The target is a DUF2513 domain-containing protein from Microcystis aeruginosa.

Target sequence: MRRNIDLIRLILLDLEKEIEVDLSSYSDNEVNYHKALLIEAGLLDGNVHYPSTHKTDIPDLVIINRITWEGHEFLDKARSDTVWNKAKSLVKEKGLSLSMDIVKISLGEAVKILFHSFV

Starting nanobody, numbered sequentially along the chain: QVQLQESGGGLVQPGGSLRLSCSASGSTVIINSPGWYRQALGKQRELVANIQEGGSTYYIDSVKGRFTISRDNAKNMVYLQMNSLKPEDTAVYFCNANARLLSRRRGLYNYWGQGTQVTVSS

The two are predicted to dock like this:
Amino acid sequence: MRRNIDLIRLILLDLEKEIEVDLSSYSDNEVNYHKALLIEAGLLDGNVHYPSTHKTDIPDLVIINRITWEGHEFLDKARSDTVWNKAKSLVKEKGLSLSMDIVKISLGEAVKILFHSFV
Amino acid sequence: QVQLQESGGGLVQPGGSLRLSCSASGSTVIINSPGWYRQALGKQRELVANIQEGGSTYYIDSVKGRFTISRDNAKNMVYLQMNSLKPEDTAVYFCNANARLLSRRRGLYNYWGQGTQVTVSS
């Protein structure tokens, strides 16, 4: 399944429950796959279950216990549409792969770029 | 204070049925994907059943076809219908869910109930 960085952000926003988030356009498989990526990346704490009947990277169940410290720090930057859109622009402009490490770096750079514009 | 409360456990003969219920106290709402776990004496707690946000259900192989998880969002309840019970189903059954206060705009909190004993005598 292809990574969708906007869905990663929406899942975190939905779990935080500070704003209304609509995930109804995404399938359970898409949501579970991205929840598993967030657990692998250390942004969520939870349990991932895979089918025993066949090999797949798509979970049949994901249980979320909490948003981790790192998840909250990520979300503190990613919550701003301005910061998020700038971070996405940086990833696309540089032709970088969509790893969680690259997304984290791009958020940091987006904050730095936008901070300098205040001067 | 949020508490999950299980009910419906008891003693039953093999082949019998029980219906477990789980509710949240106070002004709280069970959210996301609630589930049922069990812990037999001397064993680790294991997942039994879960119901996802989209309504899809999950069961471990040993209970498939015998157990049914359901929820009633209007009543803020989660259920486990247990049919064709076997001595191997004897355990303390726990409800687990994320829950949130109705008045709160924040927080993902995971809660466990106190447990309800299910005993299937042979």

All structures and binding outcomes here are computed, and none has been tested by experiment.

If T28D, E53K and R104S go into the starting nanobody, the first template, is the complex more or less stable?

Prediction: Less stable, with no reliable binding pose. In the template, CDR2's E53 sits near the like-charged target D14, while T28 (CDR1) and R104 (CDR3) make no lasting contact. Lysine should relieve that repulsion, so the old contacts do not explain the loss.

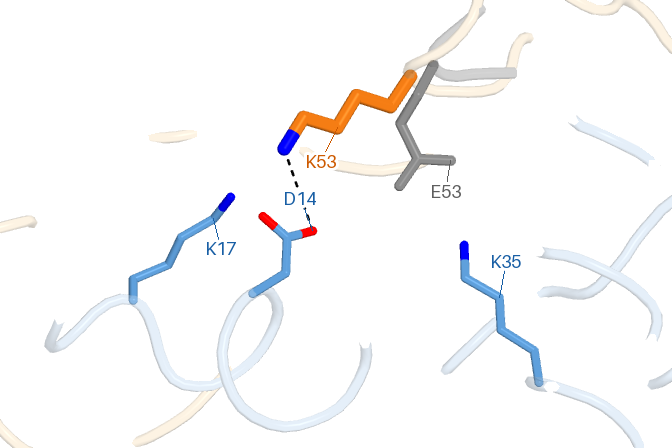
E53K near target D14, K17 and K35, with the old side chain gray, the new one orange and target residues blue. These views use one predicted model apiece and draw its polar contacts as dashes; some don't hold up in repeat predictions, and the text doesn't count them.

Does a candidate with E53K, R100W and Y109D beat the template at binding?

Prediction: Most likely, yes, and it becomes the template. In CDR3, R100 only grazes target K17, whereas W100 packs against L15 and K17 and hydrogen-bonds to the L15 backbone. Y109 has no steady partner, but D109 forms a salt bridge with target R66. Both gains plausibly help, while K53 merely trades one like-charged neighbor for another, target K17.

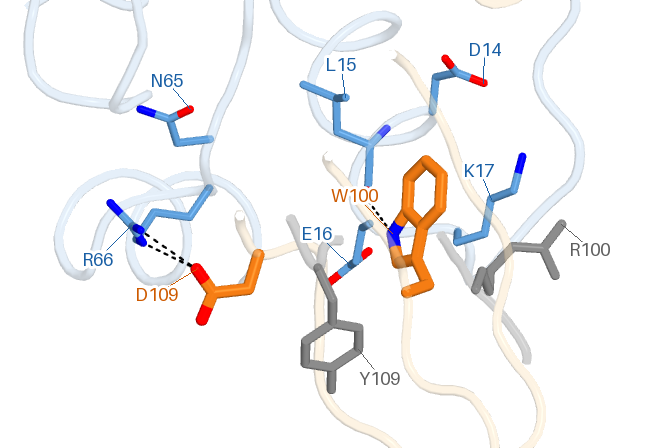
R100W and Y109D with target L15, K17 and R66.

Which way does binding move if the template acquires P34G, W100R and D109G?

Prediction: Probably nowhere, so the template stays. R100 exchanges tryptophan's contacts for a hydrogen bond to the target D14 backbone, G109 loses the salt bridge, and CDR1 position 34 remains out of contact. Binder S56 gains a hydrogen bond to target D28. Either the lost contacts are dispensable or the other changes compensate.

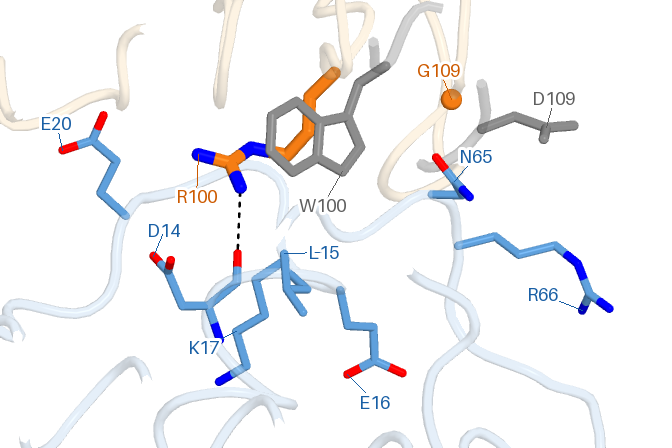
W100R and D109G with target D14, L15, K17 and R66.

Verdict on S56R, N98Q and L108S?

Prediction: Strongly detrimental, with no dependable pose. In the template's CDR3, N98 hydrogen-bonds to the target I64 backbone and L108 packs against I64 and N65, while CDR2's S56 only brushes target D28. Glutamine may overreach that bond, and serine offers little hydrophobic surface.

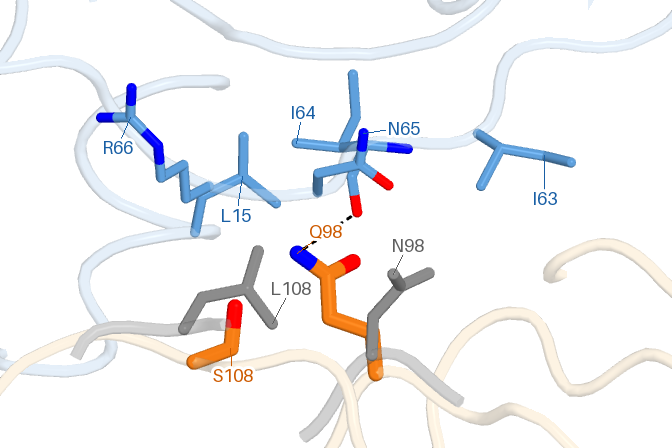
L108S and N98Q with target I64, N65 and R66.

Do Y58L, W100R and N110Q make the complex more or less stable?

Prediction: Much less stable, and the pose is uncertain. The template's Y58 (CDR2) lies against target D60 and L61, and N110 (CDR3) packs and hydrogen-bonds with target N65. Since W100R is tolerated in an earlier combination, suspicion falls more on the lost tyrosine ring or the longer amide at 110.

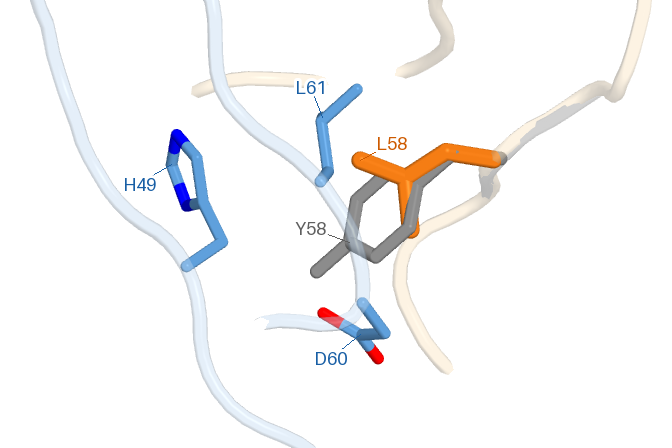
Y58L laid onto the template's pose, with target H49, D60 and L61.

Would an L108W and N110Y candidate outdo the template?

Prediction: Probably not; it falls far short and has no trustworthy pose. Both original residues rest against the target strand at N65, where two large rings may be too crowded.

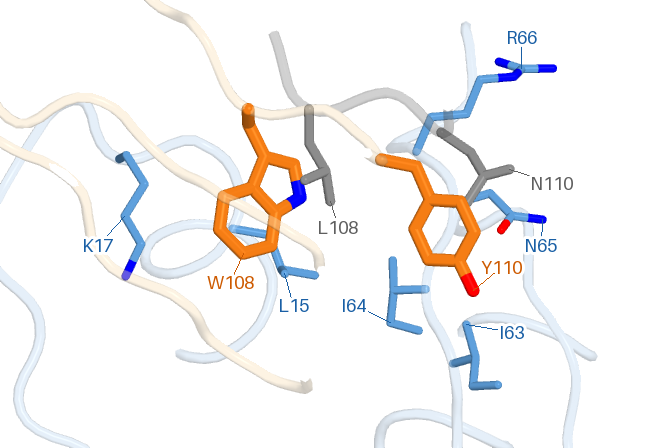
L108W and N110Y with target I64, N65 and R66.

Where does binding go with Y58E, N98I and L108I?

Prediction: Sharply downward, with no convincing pose. Glutamate would put negative charge near target D60, and isoleucine at 98 has no side-chain amide to bond with the target backbone. Those changes obscure whether the milder L108I matters.

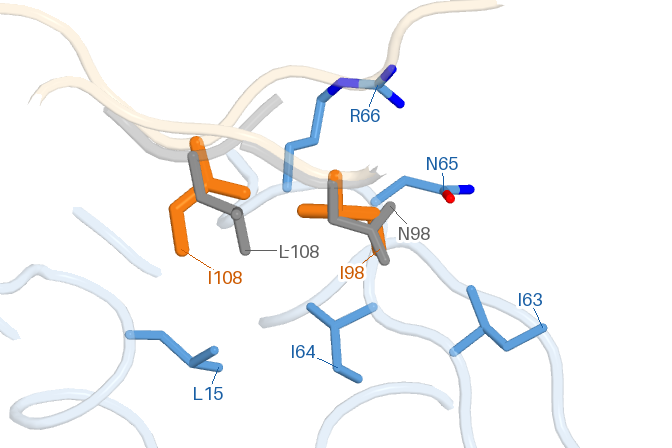
L108I and N98I laid onto the template's pose, with target I63, I64 and N65.

What is the verdict on N50G, S56T and L108M?

Prediction: Very harmful, leaving the pose unresolved. Glycine removes the CDR2 side chain that packs on target L61, and flexible methionine may fit target I64 and N65 less snugly than leucine. S56 has little contact to lose.

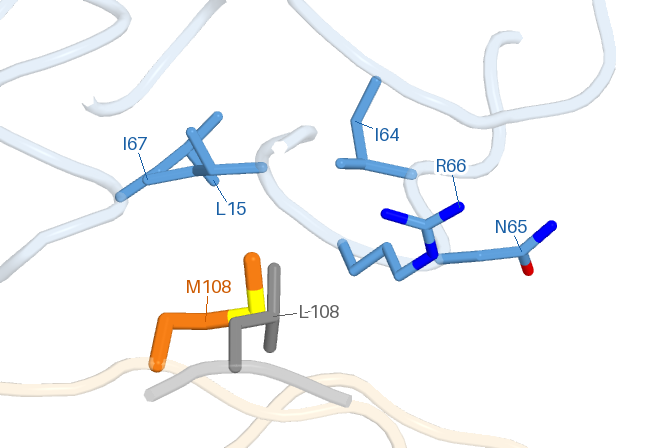
L108M with target I64, N65 and R66.

With K53Y and Y58D, is the complex more or less stable?

Prediction: Far less stable, without a credible pose. Replacing K53 should ease repulsion from target K17, but aspartate at 58 gives up the ring's packing and brings an acid toward target D60, which may cost more.

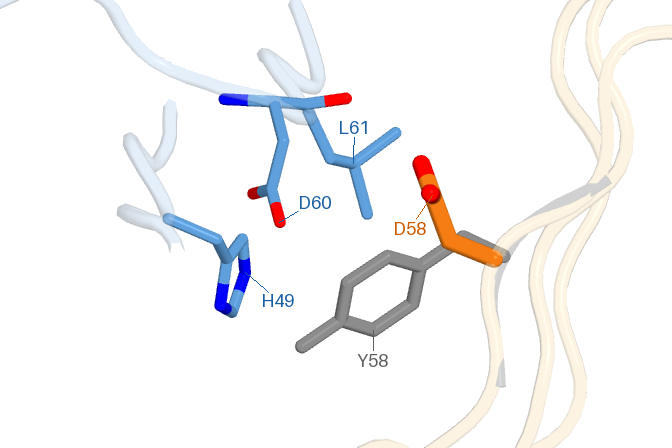
Y58D laid onto the template's pose, with target H49, D60 and L61.

Can Y58G and L108N bind better than the template?

Prediction: Probably not; the candidate is much weaker and its placement is unreliable. It plausibly strips packing from both ends of the target strand, around L61 and around I64.

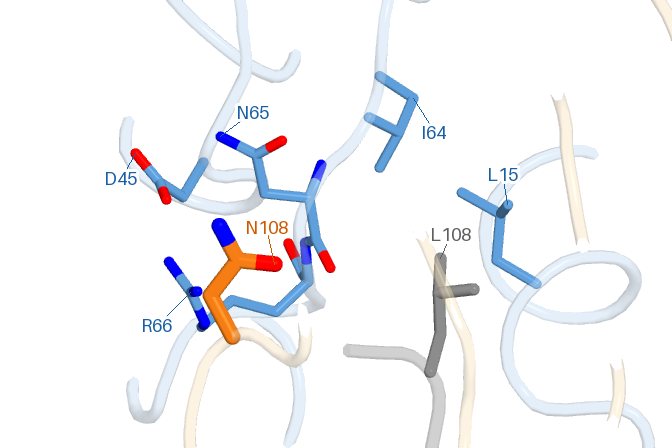
L108N laid onto the template's pose, with target I64, N65 and R66.

In which direction do N98H, W100L and N110W move binding?

Prediction: Steeply downward, with no clear pose. All three template residues hydrogen-bond to the target, at I64, L15 and N65 respectively. Leucine's side chain cannot form such bonds, and the two new rings may not fit where asparagines do.

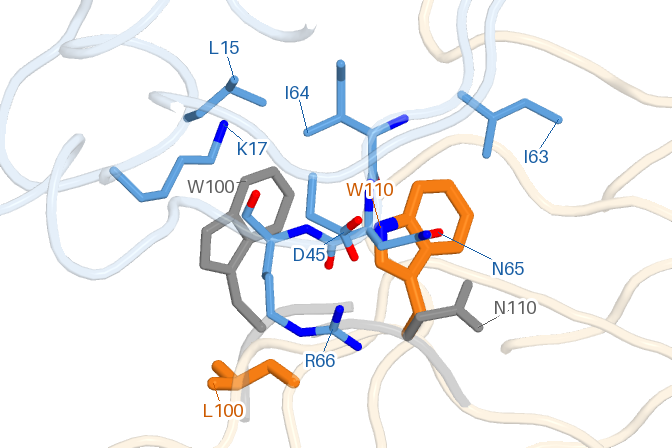
N110W and W100L laid onto the template's pose, with target L15, K17 and N65.

Verdict on V29L and N110S?

Prediction: Beneficial, and both pass into the template. CDR1 position 29 has no steady contact before or after. S110 loses the hydrogen bond to target N65 but keeps the packing, and binder L108 now also reaches target R66. The smaller serine may let CDR3 settle more closely, although V29L could contribute indirectly.

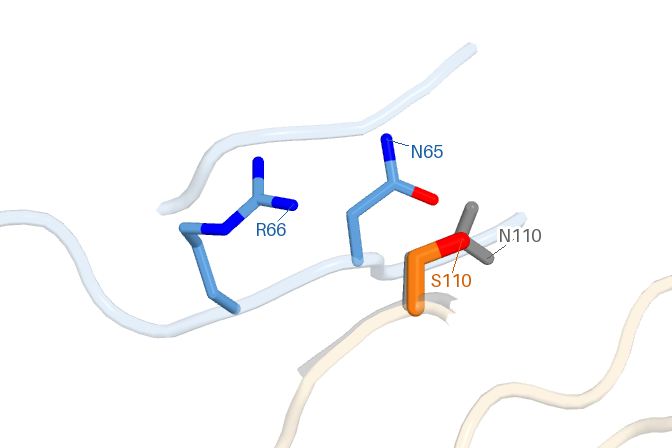
N110S with target N65 and R66.

Do L108P and D109N leave the complex more or less stable?

Prediction: Much less stable. P108 packs on target L15 instead of I64, N65 and R66. Neutral N109 loses both the R66 salt bridge and a backbone hydrogen bond to N65, which binder S110 takes over. Proline may distort the loop, and since position 109 tolerates losing its charge in an earlier candidate, it is the likelier cause.

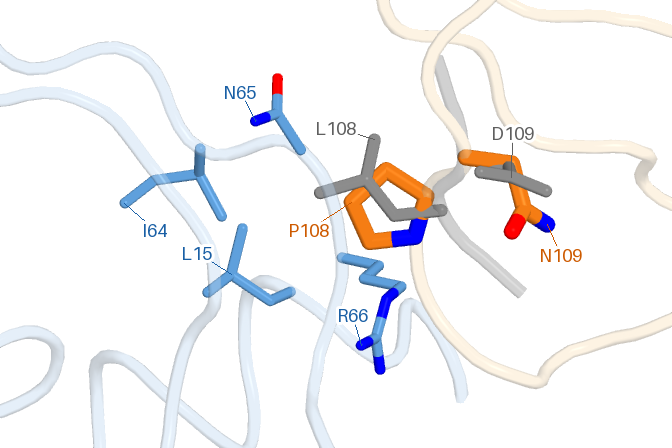
L108P and D109N with target L15, I64, N65 and R66.

Would N98V and W100Y give a better binder than the template?

Prediction: Probably not; it trails by a wide margin. V98 only skims the target strand, and Y100 still packs on target L15 and K17, but each loses a hydrogen bond to the target backbone. Binder L108 also slips off target R66. Packing alone seems a poor substitute for those bonds.

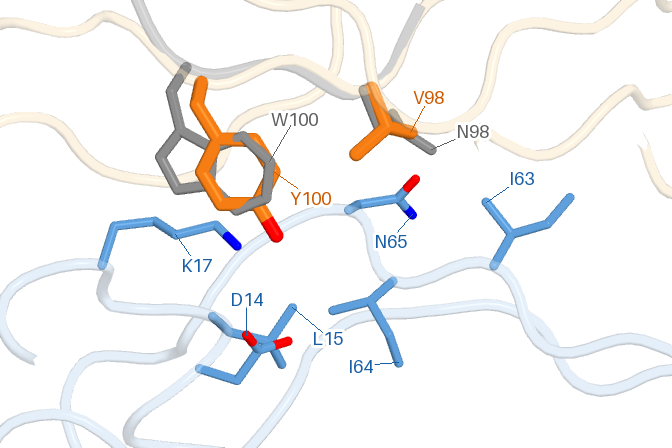
W100Y and N98V with target L15, K17 and I64.

Which way does binding shift with T28G and P34G?

Prediction: Upward, most likely, making this the template. Neither CDR1 position contacts the target steadily, before or after. However, binder I30 gains packing on target K17 and N50 on target I63, while binder Q52 leaves target L61. Glycine's flexibility may let the loop reposition.

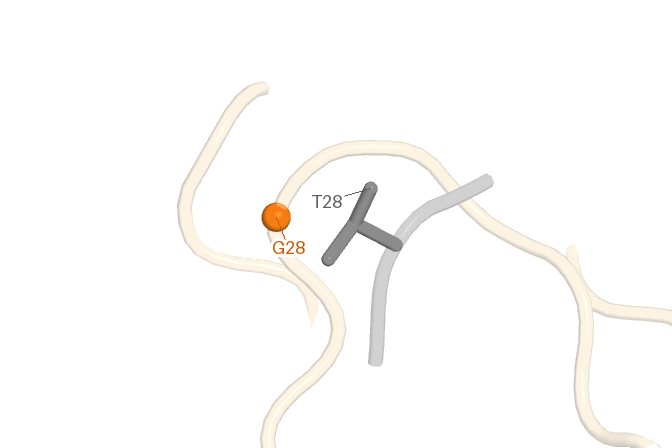
T28G, with no target residue close enough to be drawn.

What is the verdict on I30V, L108A and S110N?

Prediction: Strongly detrimental, with no secure pose. Valine shortens the side chain touching target K17, and alanine removes most of the one covering target I64, N65 and R66. That lost packing is a plausible cause, though restoring N110 may add to it.

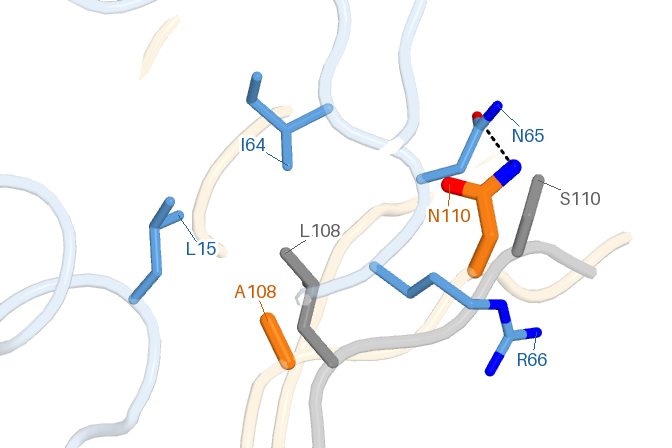
L108A and S110N with target I64, N65 and R66.

Is the complex more or less stable with R105G and S110N?

Prediction: Less stable. CDR3 position 105 has no lasting contact either way. N110 regains its hydrogen bond to target N65, K53 forms a salt bridge with target D14, and L102 meets target K17. Yet binder L47, N50 and L108 lose packing on target H49, I63 and R66 respectively, which appears to matter more.

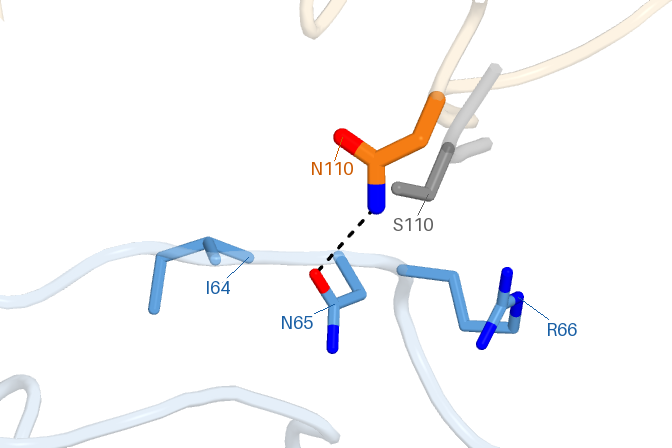
S110N with target I64, N65 and R66.

Does a candidate with N98P and L108F beat the template?

Prediction: Probably not; it falls far behind. F108 keeps leucine's partners and adds target L15, but P98 loses the hydrogen bond to target I64 and has no steady contact. Binder I30, L47 and N50 also shed packing, despite new polar contacts from K53 and S56. This suggests proline is the main problem, though neither replacement is tested alone.

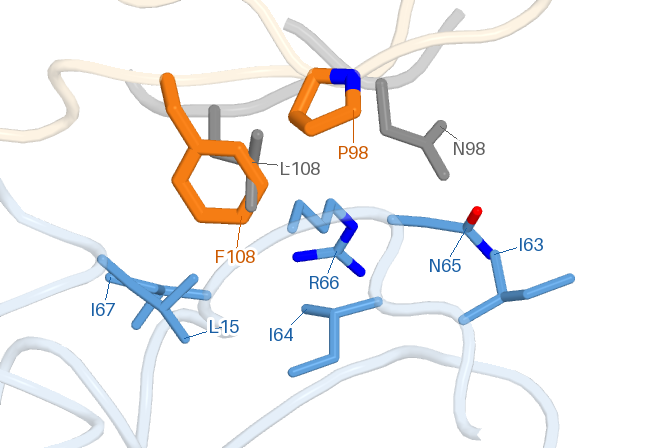
L108F and N98P with target L15, I64, N65 and R66.

The best design carries T28G, V29L, P34G, E53K, R100W, Y109D and N110S. It has a confidently modelled interface and is predicted to bind far better than the starting nanobody.

Final sequence: QVQLQESGGGLVQPGGSLRLSCSASGSGLIINSGGWYRQALGKQRELVANIQKGGSTYYIDSVKGRFTISRDNAKNMVYLQMNSLKPEDTAVYFCNANAWLLSRRRGLDSYWGQGTQVTVSS

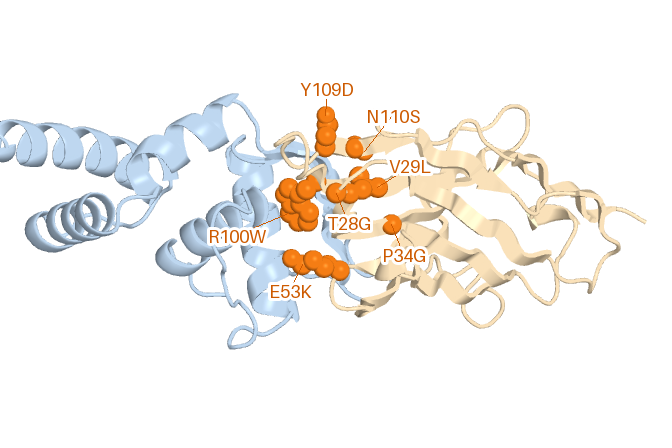
The whole final complex, with the target pale blue, the binder pale orange and side chains that differ from the start as orange spheres.

What does this target want from a binder?

The predictions favor close packing along the target strand from D60 to R66. Binder Y58 lays an aromatic ring on D60 and L61, N98 offers a short amide to the I64 backbone, and L108 covers I64 to R66 with a medium-sized hydrophobic side chain. Every candidate replacing one of these three fares far worse, though always alongside other replacements. N50 and framework L47 add packing around target I63.

The best model also has tryptophan at 100 against target L15 and K17, and aspartate at 109 facing target R66, although neither appears indispensable. It pairs a small serine at 110 with a glycine-loosened CDR1 that brings I30 to target K17. The predictions argue against acids at 58, proline at 98 or 108, bulky rings at 110, and trading strand packing for extra polar contacts.